Interviewer: The target is a YbhB/YbcL family Raf kinase inhibitor-like protein: MPETANDFIIYSKVIVNGGKIPAKYTCDGEDISPQLSWSGAPAGTVSYALIVDDPDAPGKEFTHWVVYNLPADMVELEEGMAAFEIIKKGGSQGKNDLGMQGYGGPCPPKGKPHRYRFRIYALDTKLDLPSGVTKNNVMSLMKRHILAEAGIVGLYKRV

The starting design is an 89-residue minibinder: NEIELVEELAEEMKEYVDEQVDIEFEEVEEEIKEKIEENGGTEEEFEEVMEEVEEMFEYQRLYLKQLVKKLEKLLIKEIKEELAELNLQ

The two are predicted to dock like this:
Amino acid sequence: MPETANDFIIYSKVIVNGGKIPAKYTCDGEDISPQLSWSGAPAGTVSYALIVDDPDAPGKEFTHWVVYNLPADMVELEEGMAAFEIIKKGGSQGKNDLGMQGYGGPCPPKGKPHRYRFRIYALDTKLDLPSGVTKNNVMSLMKRHILAEAGIVGLYKRV
Amino acid sequence: NEIELVEELAEEMKEYVDEQVDIEFEEVEEEIKEKIEENGGTEEEFEEVMEEVEEMFEYQRLYLKQLVKKLEKLLIKEIKEELAELNLQ
């Protein structure tokens, strides 16, 4: 049997994988979420989770965005999508490491660029979690339910 | 007006963040200096530790200010939406 091709992908109108994140989506600009699209979810997908983090933060990874229970037929998050729009579609947002629910943009110290990972997971279940949970809560519960994973990396450097 | 008041408060909160981060940094710096001297450490060892500590405190400063800015934007948005619902435009 041929190996399954990896055709679950995530992409953005404004962030090319390995490219720079425009300042608009960072603390140096409007600090709103970028537009994201995905395609190629496996059969059996019931929901999606999306996690944005910075592995280059000192000490530990810094979580910028936690989204889960996005419906299986969803293929896009619009730029700056409001929390109530996500809830209206059945989704939830967890707490980022700023201590807020929702998106917090890149804000690294001046100097070396940081990598910002935008990762989406296709899940075979919905997650029975309240709003406001952490990245670790979501990761722990979804671990055995991941059908596919896709991601892009954006770079941001402050001068 | 209410929006200007929120903007002024946000600036005062960012100044408060700077003051508190500076105070905590100085306290930690003094504590580290004492520990290194008690253990017979060198000035070079102190400086190496402090580079890492400085980076951590700068990271905290930046993210606390980002939080203030996001709370400011959220509050201003709520004020504008409330005004629109009252049809004062």

What is the site like?

Designer: It is mostly loops. The binder's second helix lies across a largely nonpolar patch, including the target's P58, F62, L98, M100 and P109, and reaches the target's acidic E30 and D31. Every structure and effect here is predicted by a model, and none is measured.

Interviewer: The first variant puts L67M and K73Y into the binder. What do those positions touch?

Designer: L67 rests against the target's M100, and K73 hydrogen-bonds to the backbone of its G29 and E30. Computed binding goes down sharply, with no reliable placement of the binder. Losing a positive charge beside an acidic loop may contribute, but the substitutions aren't separated.

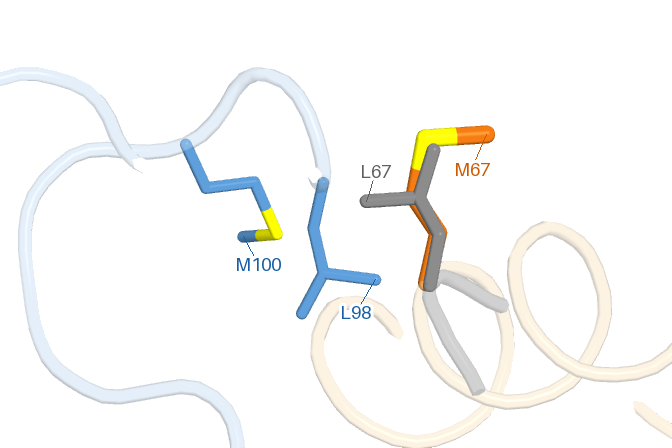
L67M near the target's L98 and M100, with the old side chain gray, the new one orange and target residues blue. In every panel, a dashed line is a polar contact in that particular model; a bond that most other predictions lack is treated as absent in the text.

Interviewer: What about L67F and K73R, at the same positions?

Designer: This is a better predicted binder and becomes the best design so far. F67 keeps the M100 contact, while R73 keeps the backbone bonds and also lies against E30. A broader nonpolar surface and a longer positive side chain could each help. Elsewhere, the binder's M56 gains contact with the target's P58, and its Y59 bonds to the target's D54.

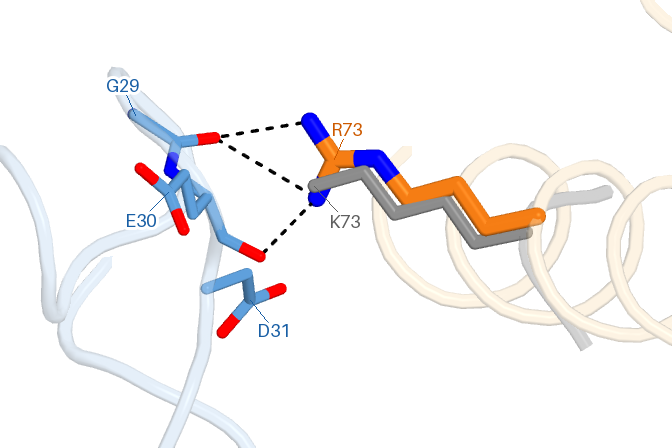
K73R beside the target's G29, E30 and D31.

Interviewer: Building on that, Q66H with F67Y?

Designer: Q66 touches the target's C27 and L98 and hydrogen-bonds to D31 and the G105 backbone; F67 meets M100. Computed binding drops a long way. H66 still bonds to D31 and Y67 adds contact with L98, but the bonds to G105 and D54 disappear. Histidine may not reproduce glutamine's bonding geometry, or tyrosine's hydroxyl may suit the nonpolar patch badly.

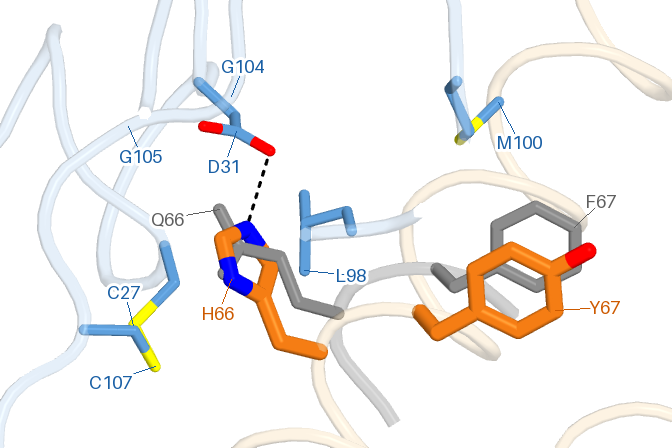
Q66H and F67Y among the target's C27, D31, L98, M100 and G105.

Interviewer: And Y59H alone?

Designer: The binder's Y59 hydrogen-bonds to the target's D54 and H114 and touches A57, P58, P109 and H114. Computed binding goes up, so H59 is carried forward. It nestles against the target's P58, F62 and P109 without those bonds, suggesting that a smaller ring's fit matters more here.

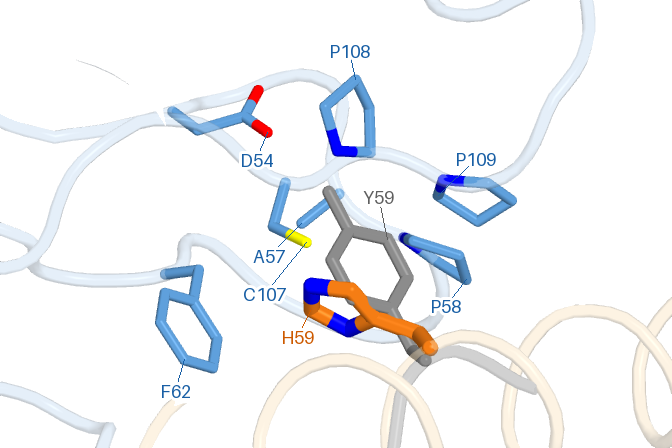
Y59H near the target's D54, P58, F62 and P109.

Interviewer: How does L62F with Q66S fare?

Designer: The binder's L62 touches the target's P109, and Q66 bridges D31 and G105. The variant is a far poorer predicted binder, and its position on the target is uncertain. Serine is probably too short for that bridge, though phenylalanine's bulk could also interfere.

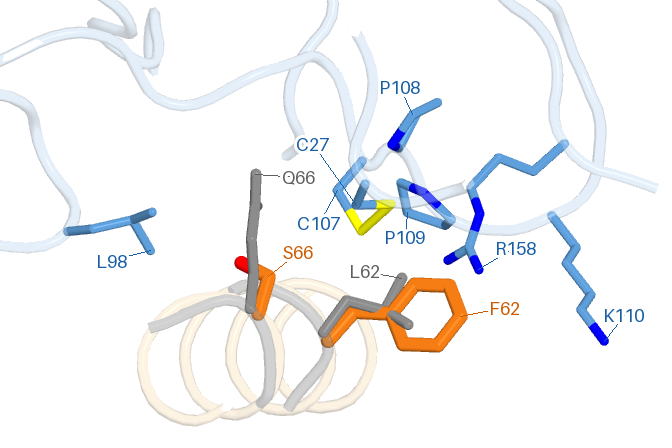
L62F and Q66S near the target's C27, L98, C107 and P109.

Interviewer: Next comes H59R with F67Y.

Designer: H59 sits among the target's P58, F62 and P109, with F67 on M100. Computed binding falls steeply, leaving no dependable binding mode. Arginine may fit poorly among those rings, but Y67 also appears in an earlier, much poorer variant, so either could be responsible.

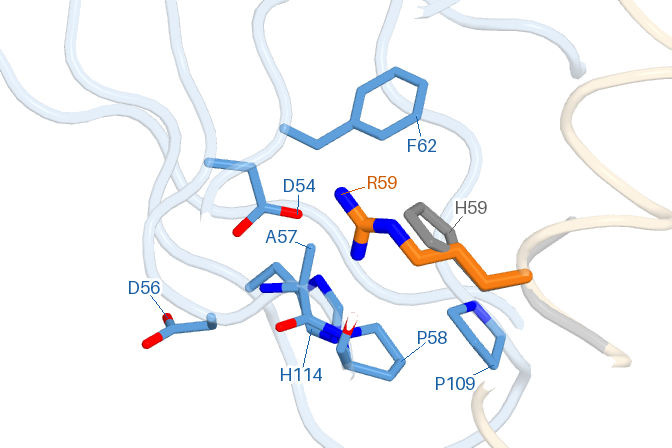
H59R, overlaid on the earlier design's pose, near the target's P58, F62 and P109.

Interviewer: What does R73E do?

Designer: R73 bonds to the target's G29 and E30 backbone. Replacing it gives a poorer predicted binder. E73 makes no lasting contact, probably because glutamate cannot donate those hydrogen bonds and is repelled by the acidic loop.

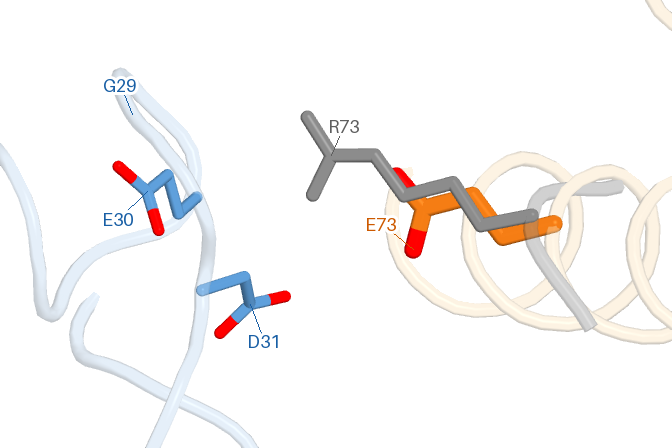
R73E beside the target's G29, E30 and D31.

Interviewer: And Q66R?

Designer: Q66 bonds to the target's D31 and G105, between C27 and L98. With this substitution alone, computed binding goes down drastically, and no convincing complex emerges. Despite the nearby acid, the position seems to need glutamine's size and neutral amide, which also fits the histidine and serine variants.

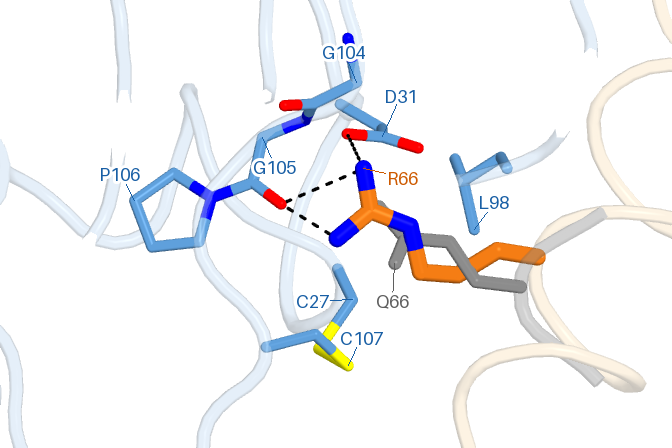
Q66R among the target's C27, D31, L98 and G105.

Interviewer: What happens with L62I and K70L?

Designer: The binder's L62 meets the target's P109. K70 forms a salt bridge with D31, bonds to the D31 and Y103 backbone, and lies along M100. This is a much poorer predicted binder, with no trustworthy placement. Leucine cannot make those polar interactions, a likely cause, although L62I isn't cleared.

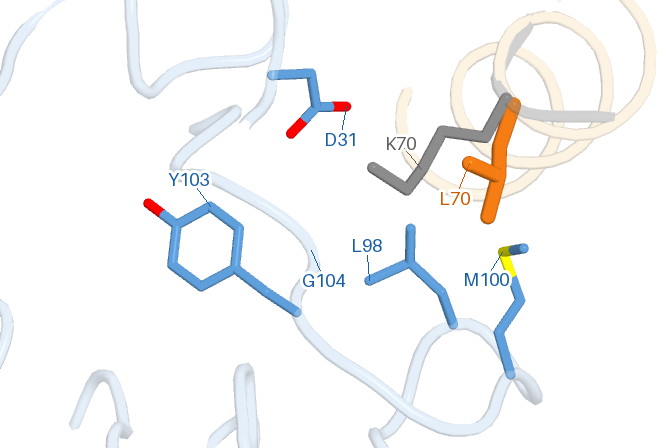
K70L, overlaid on the earlier design's pose, near the target's D31, M100 and Y103.

Interviewer: Suppose E55Q accompanies K70E.

Designer: The binder's E55 touches the target's P58, while K70 pairs with D31. Computed binding is far lower, and the docking is unresolved. E70 would confront D31 with a like charge. Both variants lacking K70 point to its importance, though each carries another substitution.

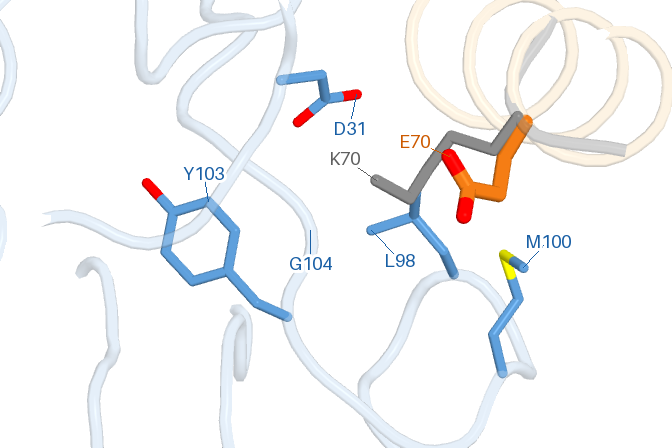
K70E, overlaid on the earlier design's pose, near the target's D31, M100 and Y103.

Interviewer: What about I23Q?

Designer: I23, in the binder's first helix, has no regular contact with the target. Computed binding is essentially unchanged. Q23 makes none either, which probably explains it, and I23 stays.

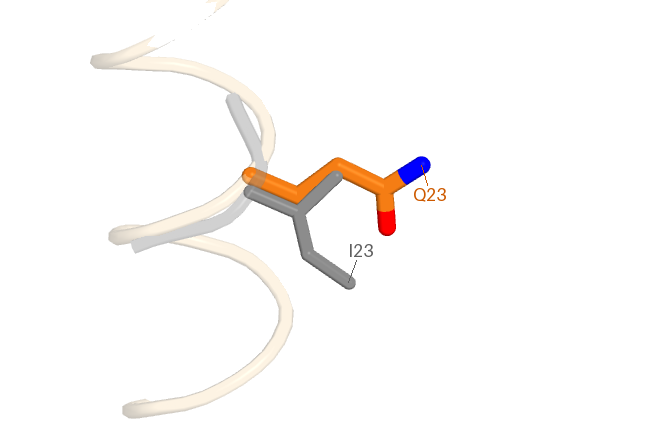
I23Q, with no target residue close enough to show.

Interviewer: Then E55L with M56I?

Designer: Both binder residues touch the target's P58, and M56 also touches its G59. The pair makes a better predicted binder, now the best design so far. The new residues keep those partners, the binder's E52 gains a bond to the target's G59 backbone, and Q66 sits closer against D31. Branched nonpolar side chains plausibly suit this proline-glycine loop, but neither can take sole credit.

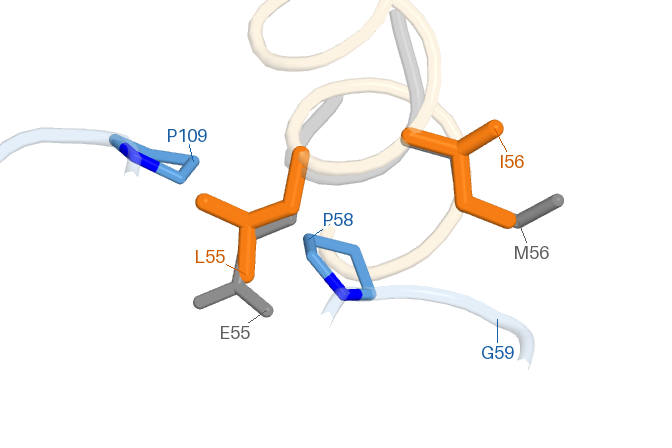
M56I and E55L by the target's P58, G59 and P109.

Interviewer: How about E47K and V49A?

Designer: Both lie in the binder's second helix, without persistent target contacts. Computed binding holds about level, so they aren't kept. The replacements also stay clear of the target, and a new contact between the binder's L55 and the target's P109 brings no evident gain.

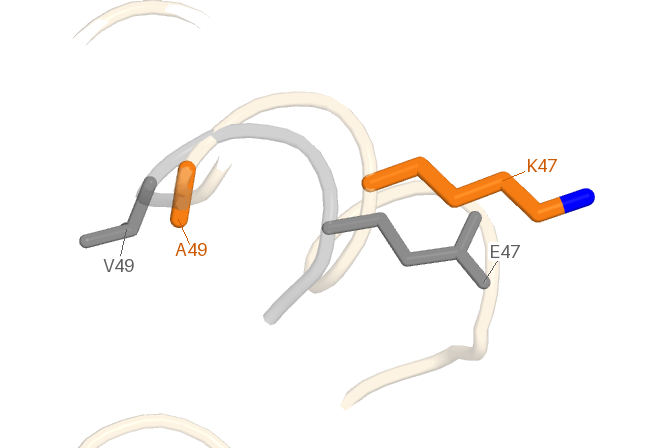
E47K and V49A, with no target residue near enough to draw.

Interviewer: And L62A with Y63N?

Designer: The binder's L62 now only grazes the target around P109, while Y63 contacts the target's F62 and L98. Computed binding is much the same, and neither is adopted. A62 remains marginal, N63 keeps both partners, and the binder's L55, H59 and Q66 gain contacts along the target's C107 to P109. Bulk seems dispensable at both positions.

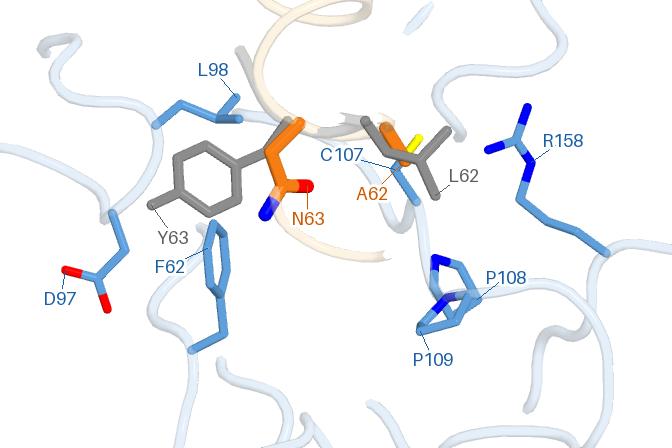
Y63N and L62A near the target's F62, L98, C107 and P109.

Interviewer: What of L55V with R73Q?

Designer: L55 touches the target's P58, and R73 holds its G29 and E30 backbone. Computed binding goes down. V55 still reaches P58, but Q73 only brushes E30, and the binder's E52 loses its backbone bond. The binder's K69 picks up bonds to the target's C27 and G29, apparently without compensating. Losing the positive charge at 73 would fit the earlier variants, though valine may contribute.

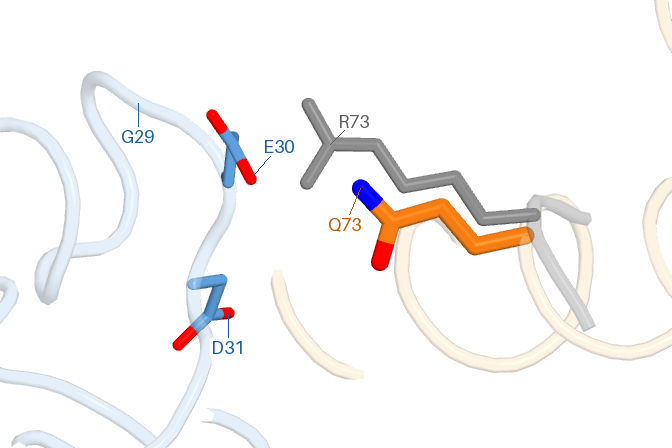
R73Q beside the target's G29, E30 and D31.

Interviewer: And L5M with K69R?

Designer: L5, in the binder's first helix, is off the interface, and K69 just skims the target's C27. This is neither a better nor a poorer predicted binder, so both are left out. M5 stays off the interface and R69 remains peripheral, which may be why.

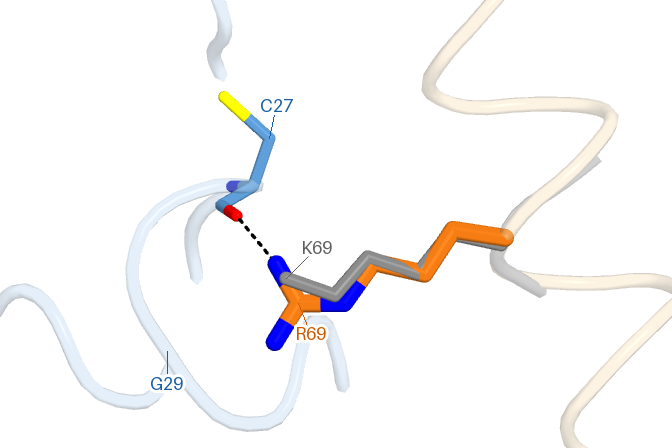
K69R near the target's C27 and G29.

Interviewer: Which design is best overall?

Designer: The one carrying E55L, M56I, Y59H, L67F and K73R. It is a far better predicted binder than the start, with a confidently modelled interface: NEIELVEELAEEMKEYVDEQVDIEFEEVEEEIKEKIEENGGTEEEFEEVMEEVELIFEHQRLYLKQFVKKLERLLIKEIKEELAELNLQ

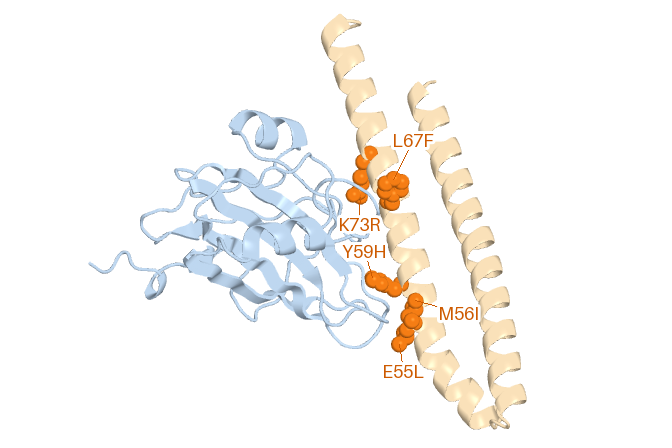
The final complex, with the target pale blue, the binder pale orange and side chains that differ from the start as orange spheres.

Interviewer: So what does this target want from a binder?

Designer: The predictions favor a helix combining nonpolar fit with precise polar bonds. That means leucine and isoleucine at binder positions 55 and 56 against the target's P58, histidine at 59 among its P58, F62 and P109, and phenylalanine at 67 over M100. At the acidic loop, they favor Q66 bridging D31 and G105, K70 pairing with D31, and R73 bonding to the G29 and E30 backbone. Binder positions 62 and 63 tolerate smaller side chains. The predictions argue against replacing Q66, removing or reversing the positive charges at 70 and 73 and, less certainly, putting tyrosine at 67.